User: The target is the STAS/SEC14 domain-containing protein from Mesonia.

Target sequence: MPRTSPIIVISNEISTVEIYESYAISTITEGLALDHEHIDWFSDLFDKYYPNTKFGYIANRVNAYSINPLTYYRTAQYKNLSAFAIVCKSQRQKDMAFYEKRFYNKPFNVFMEIENAINWVEETI

Starting minibinder: NEELRREFRELLRFKPGLQRNTRRAKREMRENGVSEELRRFVEEYFEFTDRIIDERLNEIRELLQ

Predicted structure:
Amino acid sequence: MPRTSPIIVISNEISTVEIYESYAISTITEGLALDHEHIDWFSDLFDKYYPNTKFGYIANRVNAYSINPLTYYRTAQYKNLSAFAIVCKSQRQKDMAFYEKRFYNKPFNVFMEIENAINWVEETI
Amino acid sequence: NEELRREFRELLRFKPGLQRNTRRAKREMRENGVSEELRRFVEEYFEFTDRIIDERLNEIRELLQ
Repeated sequence: MPRTSPIIVISNEISTVEIYESYAISTITEGLALDHEHIDWFSDLFDKYYPNTKFGYIANRVNAYSINPLTYYRTAQYKNLSAFAIVCKSQRQKDMAFYEKRFYNKPFNVFMEIENAINWVEETI
Repeated sequence: NEELRREFRELLRFKPGLQRNTRRAKREMRENGVSEELRRFVEEYFEFTDRIIDERLNEIRELLQ
């Protein structure tokens, strides 16, 4: 049985994003202050690779970065995005993600292991 | 140890971005007229995040003493 690998990996000053058939895994650049212009980039990326299919987004928080939480309201309106997962490396990151959940009104969950996030996304979309 | 020093540097790089996003989000809320509930959630988020980062930075300083 072949190992699962991404269809494509896209990397720039914002993120390294692994594109899979039904979900994308993103590693945001260390120290980035994520705001509306970065959401624009993600939106264009997802329009390109998931134009007609429901998909999940997995934030793999290997690097520390800040978020303007108001951007979650825009993200929640993206029609094909059906599951939003955060993979944390510490309890502090989980606690922060708990606060972030308050801004997102679609399926949103927090995990400590990437495989658990993938399984949840696949079950939810 | 090296993991703690790496985390410390990472958090120090994180703080300026957090402060900028705090100012930008507050300006955005003033300009767009958001509900009091949304304003509270945003303010609580930034207060909590700022506190937990500072607490971790202090904890690392003590561990590296």

Expert: All structures and binding effects described here come from computation rather than measurement.

User: What happens on changing the binder's glutamate 10 to aspartate?

Expert: Glu10, in the first helix, lies against the target's Glu30 and Ala64, hydrogen-bonds to the Ala64 backbone and forms a salt bridge with Lys89. The variant is inferior by the score. Aspartate keeps only the contact with Glu30, a like charge. One carbon shorter, it probably cannot reach the favorable partners. The starting design remains the baseline.

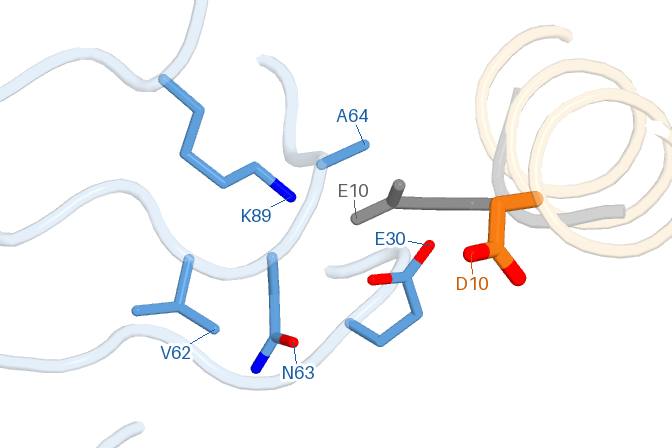
Glutamate 10 to aspartate near Glu30, Ala64 and Lys89, with the old side chain gray, the new one orange and target residues blue. Dashes in these pictures mark polar contacts in a single prediction; only those that persist from model to model count as bonds in the text.

User: What about glutamate 10 to glutamine, phenylalanine 48 to leucine and glutamate 59 to leucine together?

Expert: Glu10 has the partners just described. In the second helix, Phe48 rests on the target's Asp95, Met96 and Tyr99, while Glu59 has no stable contact. Computed binding goes down, so the baseline stays. Gln10 touches only Glu30, Leu48 only Tyr99, and Leu59 remains unengaged. Losing the Lys89 salt bridge again is a plausible cause, but the mutations cannot be separated.

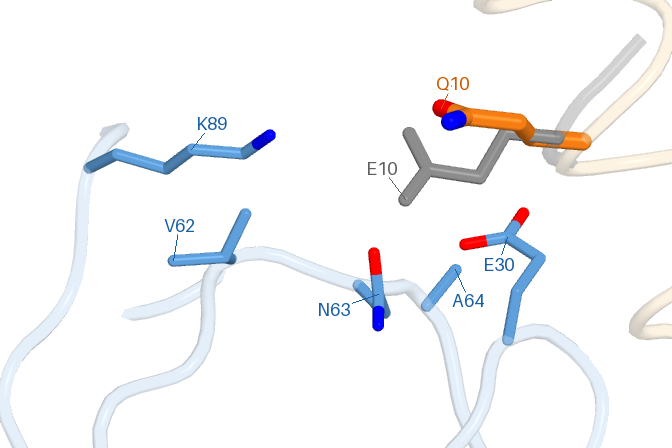
Glutamate 10 to glutamine near the target's Glu30, Ala64 and Lys89.

User: And glutamate 28 to arginine?

Expert: Glu28, in the first helix, hydrogen-bonds to the target's His36 and Asn68 and touches Leu70, but sits near the negative Asp35. The variant comes out ahead in the prediction and becomes the baseline. Arginine keeps the His36 and Leu70 contacts and loses the Asn68 bond. Relief of repulsion from Asp35 may help, although it now neighbors the target's positive Arg74.

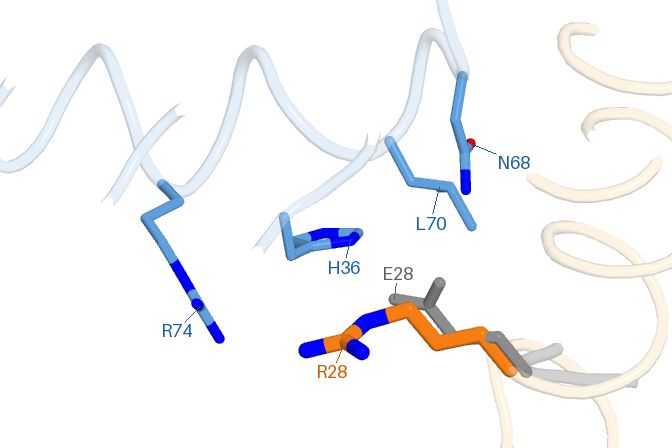
Glutamate 28 to arginine beside the target's His36, Asn68, Leu70 and Arg74.

User: Suppose we combine glutamate 7 to alanine, leucine 11 to tyrosine and asparagine 21 to glutamine.

Expert: Glu7 forms a salt bridge with the target's Arg92, which Leu11 only grazes. Asn21 fits against the target's Ala33, Ile67 and Asn68, hydrogen-bonding to Ser66 and the Leu34 backbone. Computed binding goes down sharply, and the set is dropped. No reliable bound arrangement emerges. A longer amide at 21 might disrupt that polar network, but either other mutation could be responsible.

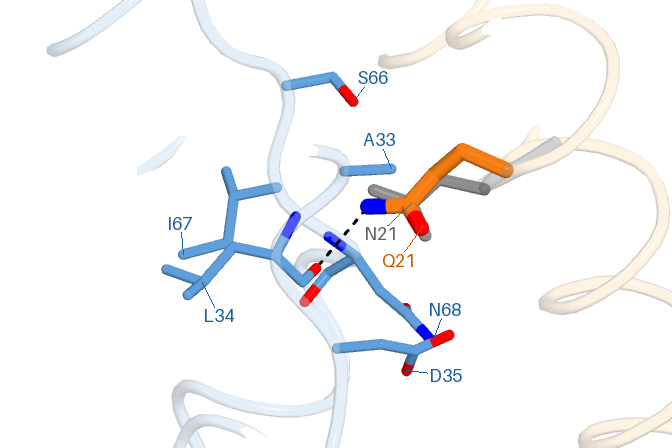
Asparagine 21 to glutamine near the target's Ala33, Leu34, Ser66 and Asn68.

User: How about arginine 24 to glutamine, tyrosine 45 to leucine and isoleucine 53 to glutamine?

Expert: Arg24 pairs with the target's Asp35 and hydrogen-bonds to its Ala33 backbone. Tyr45 nestles among the target's Pro69, Tyr99, Glu100 and Phe103, while Ile53 brushes Arg92 and Met96. This variant is far inferior by the score and is not kept. Its placement on the target is too uncertain to describe. Removing the well-surrounded ring at 45 is a likely cause, though unproven.

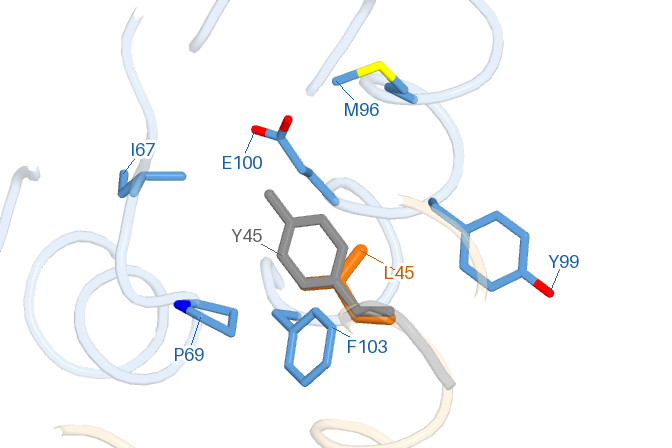
Tyrosine 45 to leucine among the target's Pro69, Tyr99, Glu100 and Phe103.

User: What do glycine 17 to alanine, leucine 38 to isoleucine and phenylalanine 41 to leucine do together?

Expert: Gly17 hydrogen-bonds through its backbone to the target's Ser66. Leu38 meets the target's Leu70, Tyr73 and Phe103, and Phe41 lies on Arg102 and Phe103. The combination is superior by the score, and all three join Arg28 in the baseline. Ala17 now touches Ala33 instead, Ile38 retains only Tyr73, and Leu41 keeps both partners. The binder's Asn21 gains a bond to the Ser66 backbone but leaves Ile67. Alanine may steady the helix, since it favors that shape more than glycine, but no single mutation can take the credit.

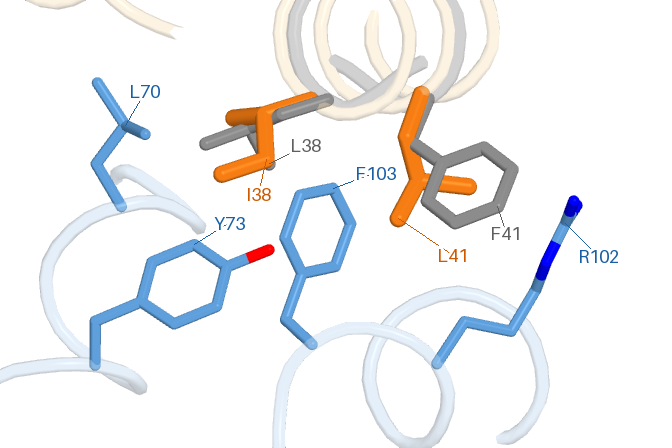
Leucine 38 to isoleucine and phenylalanine 41 to leucine beside the target's Leu70, Tyr73, Arg102 and Phe103.

User: What about valine 42 to alanine?

Expert: Val42 sits against the target's Leu70 and Phe103. The mutation is predicted to be harmful, so valine stays. Alanine reaches only Phe103, and the binder's distant Glu10 loses its hold on the target's Ala64, although a few contacts form elsewhere. The smaller side chain probably underfills this hydrophobic spot and lets the binder shift.

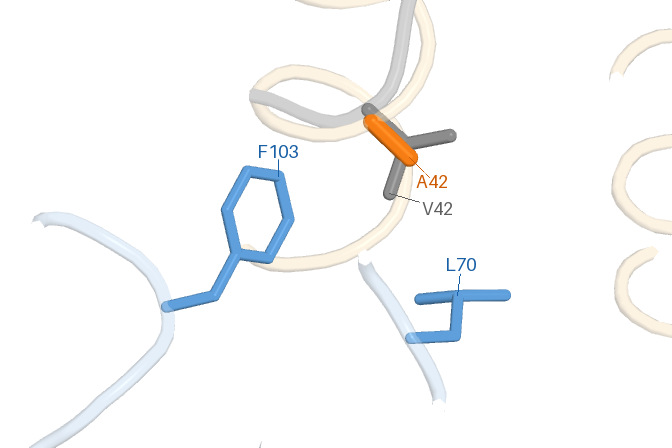
Valine 42 to alanine beside the target's Leu70 and Phe103.

User: What if we take arginine 28 back to glutamate?

Expert: Arg28 contacts the target's His36 and Leu70, close to Arg74. Computed binding is essentially unchanged, and the baseline keeps arginine. Glutamate regains the Asn68 hydrogen bond along with its unfavorable neighbor Asp35. Each charge therefore faces a like charge, and arginine's earlier advantage seems to depend on the rest of the binder.

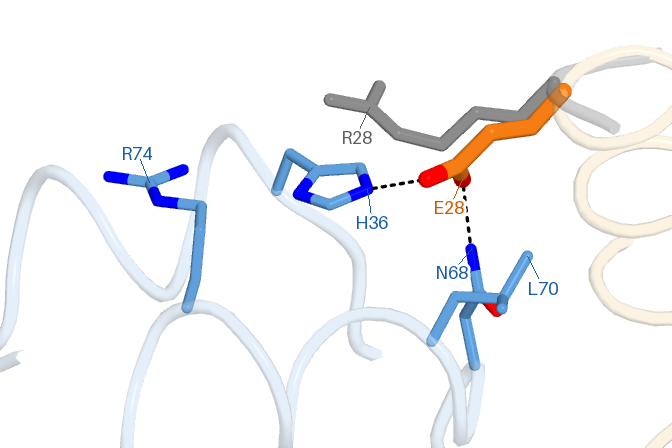
Arginine 28 to glutamate near the target's His36, Asn68, Leu70 and Arg74.

User: And glutamate 44 to glycine?

Expert: Glu44 forms a salt bridge with the target's Arg102. The mutation is predicted to be harmless, though not helpful, and is not adopted. Glycine only skims the target's Tyr99, while the binder's Leu41 and Tyr45 make new contacts with that residue. Those may compensate, or the salt bridge may simply contribute little.

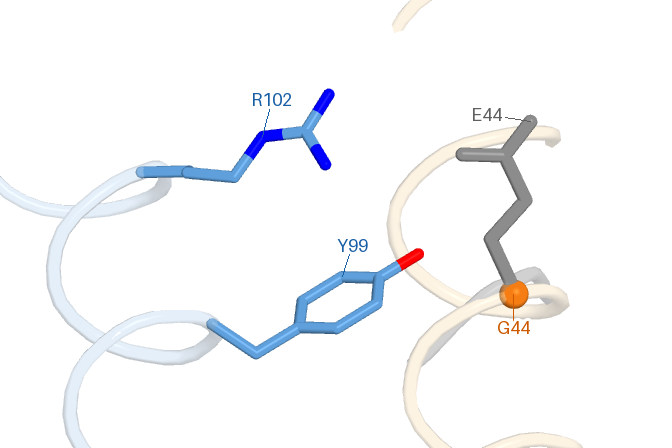
Glutamate 44 to glycine near the target's Tyr99 and Arg102.

User: How does phenylalanine 14 to leucine fare?

Expert: Phe14 covers the target's loop at Ala64, Tyr65 and Ser66. The variant comes out level in the prediction, leaving the baseline as it is. Leucine touches the same residues, which suggests that hydrophobic bulk suffices here without an aromatic ring.

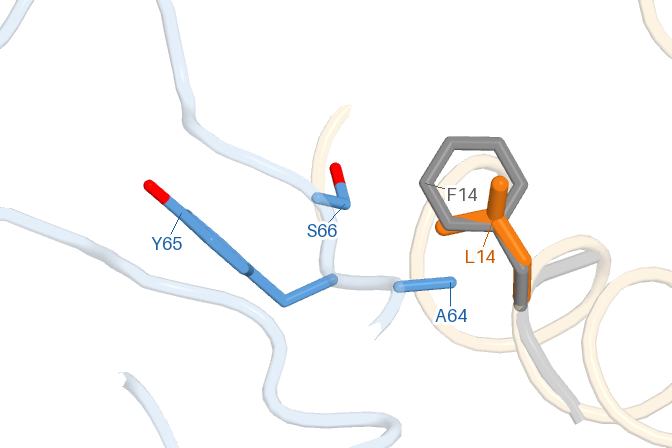
Phenylalanine 14 to leucine against the target's Ala64, Tyr65 and Ser66.

User: Consider alanine 17 to phenylalanine, arginine 20 to leucine and isoleucine 52 to proline.

Expert: Ala17 and Arg20 both touch the target's Ala33, and Ile52 lies on its Arg92 and Met96. The variant comes out far behind in the prediction and is discarded. Phe17 adds contacts with Gly31 and Ser66, and Leu20 stays on Ala33, but Pro52 leaves Met96 and hardly reaches Arg92. The binder's Glu10 also loses contacts. Proline lacks the backbone hydrogen a helix needs, making it the leading suspect, though it is not tested alone.

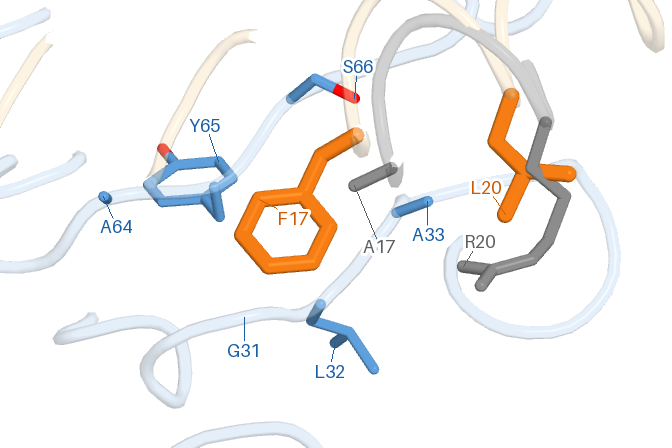
Alanine 17 to phenylalanine and arginine 20 to leucine near the target's Gly31, Ala33 and Ser66.

User: What about phenylalanine 46 to tyrosine?

Expert: Phe46 rests on the target's Pro69. Computed binding goes down steeply, so phenylalanine remains. Tyrosine still touches Pro69, but the binder's Glu10 loses contacts with the target's Glu30 and Ala64, and Leu41 leaves Arg102. These shifts do not readily explain so large a drop. Perhaps the added hydroxyl is crowded or buried without a hydrogen-bond partner.

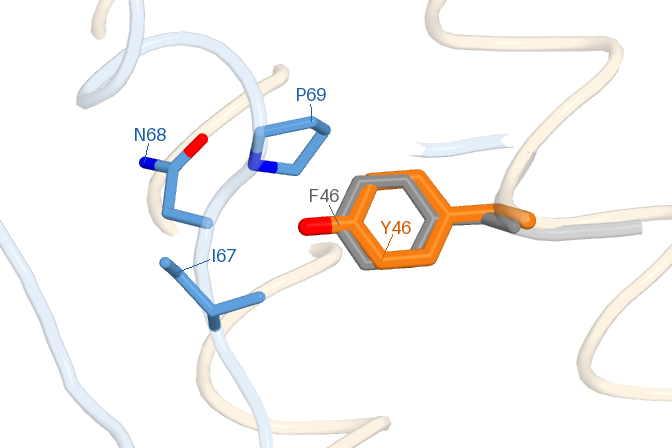
Phenylalanine 46 to tyrosine beside the target's Ile67, Asn68 and Pro69.

User: And glutamate 59 to tyrosine?

Expert: Glu59, late in the second helix, has no lasting contact with the target. The variant is about equal by the score and is not carried forward. Tyrosine finds no steady partner either, so this position probably lies outside the interface.

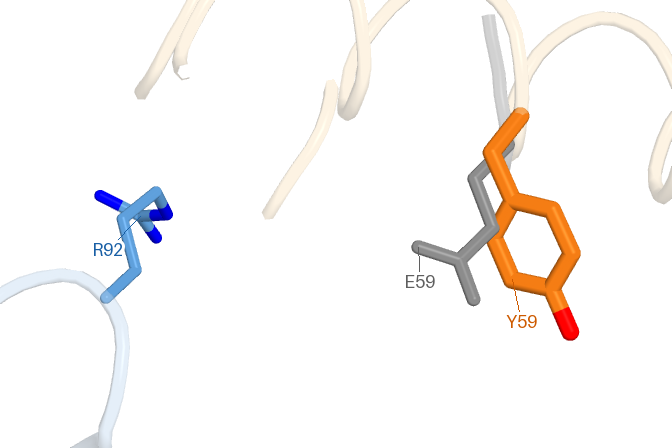
Glutamate 59 to tyrosine, shown with the target's Arg92.

User: What does phenylalanine 48 to histidine do?

Expert: Phe48 spans the target's Asp95, Met96 and Tyr99. Computed binding holds about steady, and the baseline keeps phenylalanine. Histidine touches only Tyr99, just as leucine does in the earlier combination. The wider coverage appears dispensable, which points tentatively to position 10 as the source of that earlier decline.

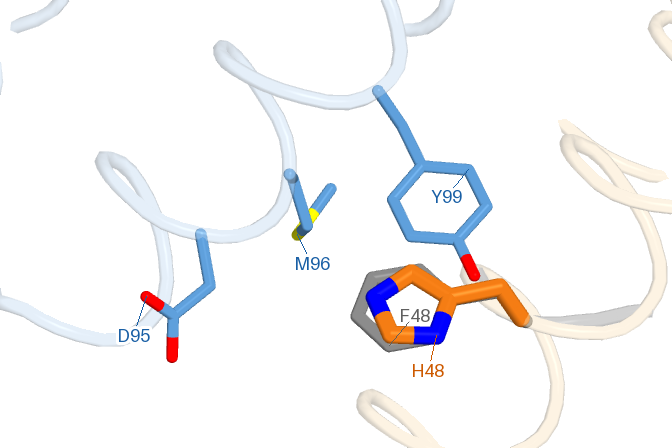
Phenylalanine 48 to histidine near the target's Asp95, Met96 and Tyr99.

User: How about arginine 24 to alanine?

Expert: Arg24 makes a salt bridge with the target's Asp35 and a hydrogen bond to its Ala33 backbone. The mutation is predicted to be neutral and is not retained. Alanine has only glancing contact with Asp35 and Asn68, and the binder's Glu10 loses its bond to the target's Ala64. None of these lost interactions seems essential. That strengthens the suspicion that replacing Tyr45 drives the earlier large drop, without ruling out Gln24 or Gln53.

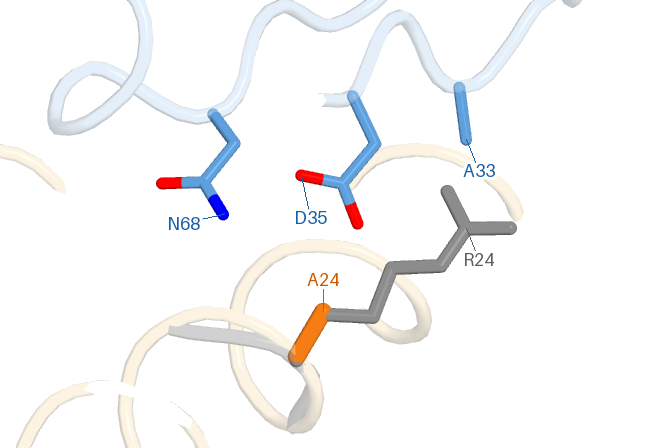
Arginine 24 to alanine near the target's Ala33, Asp35 and Asn68.

User: And glutamate 44 to phenylalanine?

Expert: Glu44 again starts out paired with the target's Arg102. The variant comes out even in the prediction, so the baseline stands. Phenylalanine gives up the salt bridge and leans on the target's Tyr99. With both glycine and a large ring tolerated, this position seems to ask little of its side chain.

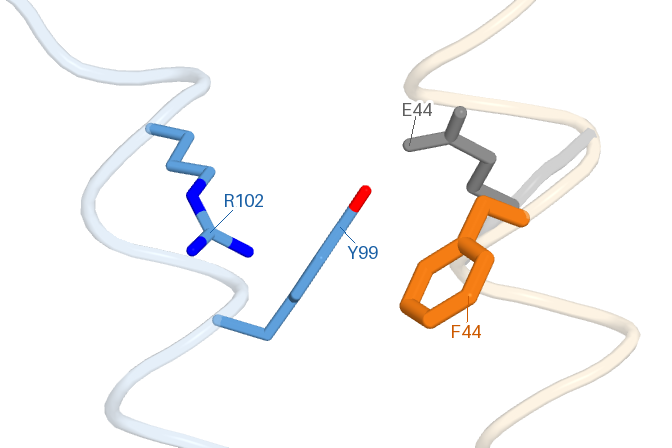
Glutamate 44 to phenylalanine beside the target's Tyr99 and Arg102.

User: What about leucine 18 to glutamine, asparagine 21 to threonine and glutamate 44 to glutamine?

Expert: Leu18 lightly touches the target's Ser66. Asn21 lies against the target's Ala33 and Asn68 and hydrogen-bonds to Leu34 and Ser66, while Glu44 pairs with Arg102. Computed binding stays about the same, and the baseline is kept. Gln18 and Thr21 both hydrogen-bond to Ser66, and Thr21 fits against Ala33, Ile67 and Asn68 but loses asparagine's bonds to the target backbone. Gln44 just brushes Tyr99. The new contacts may offset the lost ones.

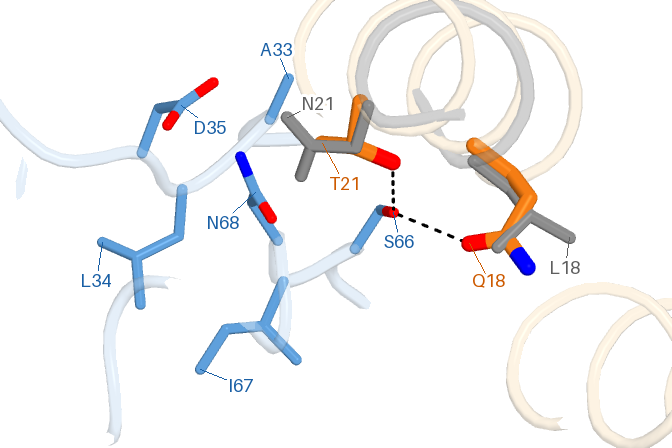
Asparagine 21 to threonine and leucine 18 to glutamine near the target's Ala33, Leu34, Ser66 and Asn68.

User: Which design is best overall?

Expert: The one carrying glycine 17 to alanine, glutamate 28 to arginine, leucine 38 to isoleucine and phenylalanine 41 to leucine. It is far superior to the starting design by the score, with a confidently predicted interface.

Final sequence: NEELRREFRELLRFKPALQRNTRRAKRRMRENGVSEEIRRLVEEYFEFTDRIIDERLNEIRELLQ

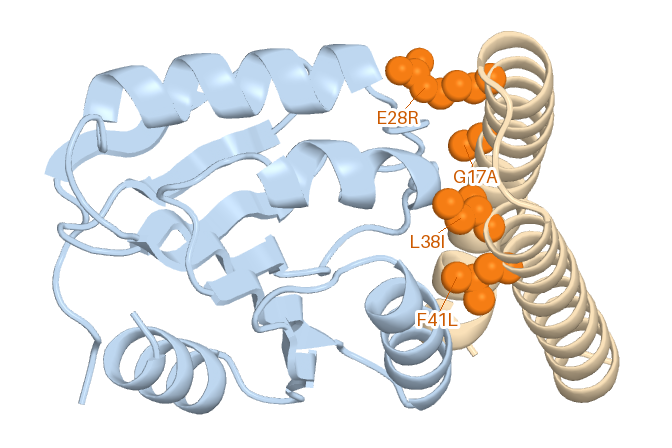
The whole final complex, with the target pale blue, the binder pale orange and side chains that differ from the start as orange spheres.

User: What does this target want from a binder?

Expert: The predictions favor a first helix that follows the target's loops around Ala33 and Ser66. They favor glutamate at binder position 10, long enough to reach the target's Lys89, and a hydrophobic side chain at 14. A compact polar residue appears to suit 21, and Ala17 belongs to the best combination.

On the second helix, they favor hydrophobic packing against the target's Pro69, Leu70, Tyr73 and Phe103. That means keeping the binder's Val42 and Phe46, and probably Tyr45, alongside Ile38 and Leu41. Positions 24, 44, 48 and 59 tolerate substitution, and either charge serves at 28 in the final design.

The predictions argue against shortening Glu10, shrinking Val42 or adding a hydroxyl to Phe46. Glutamine at 21, leucine at 45 and proline at 52 also warrant caution, although the evidence against each comes only from combined mutations.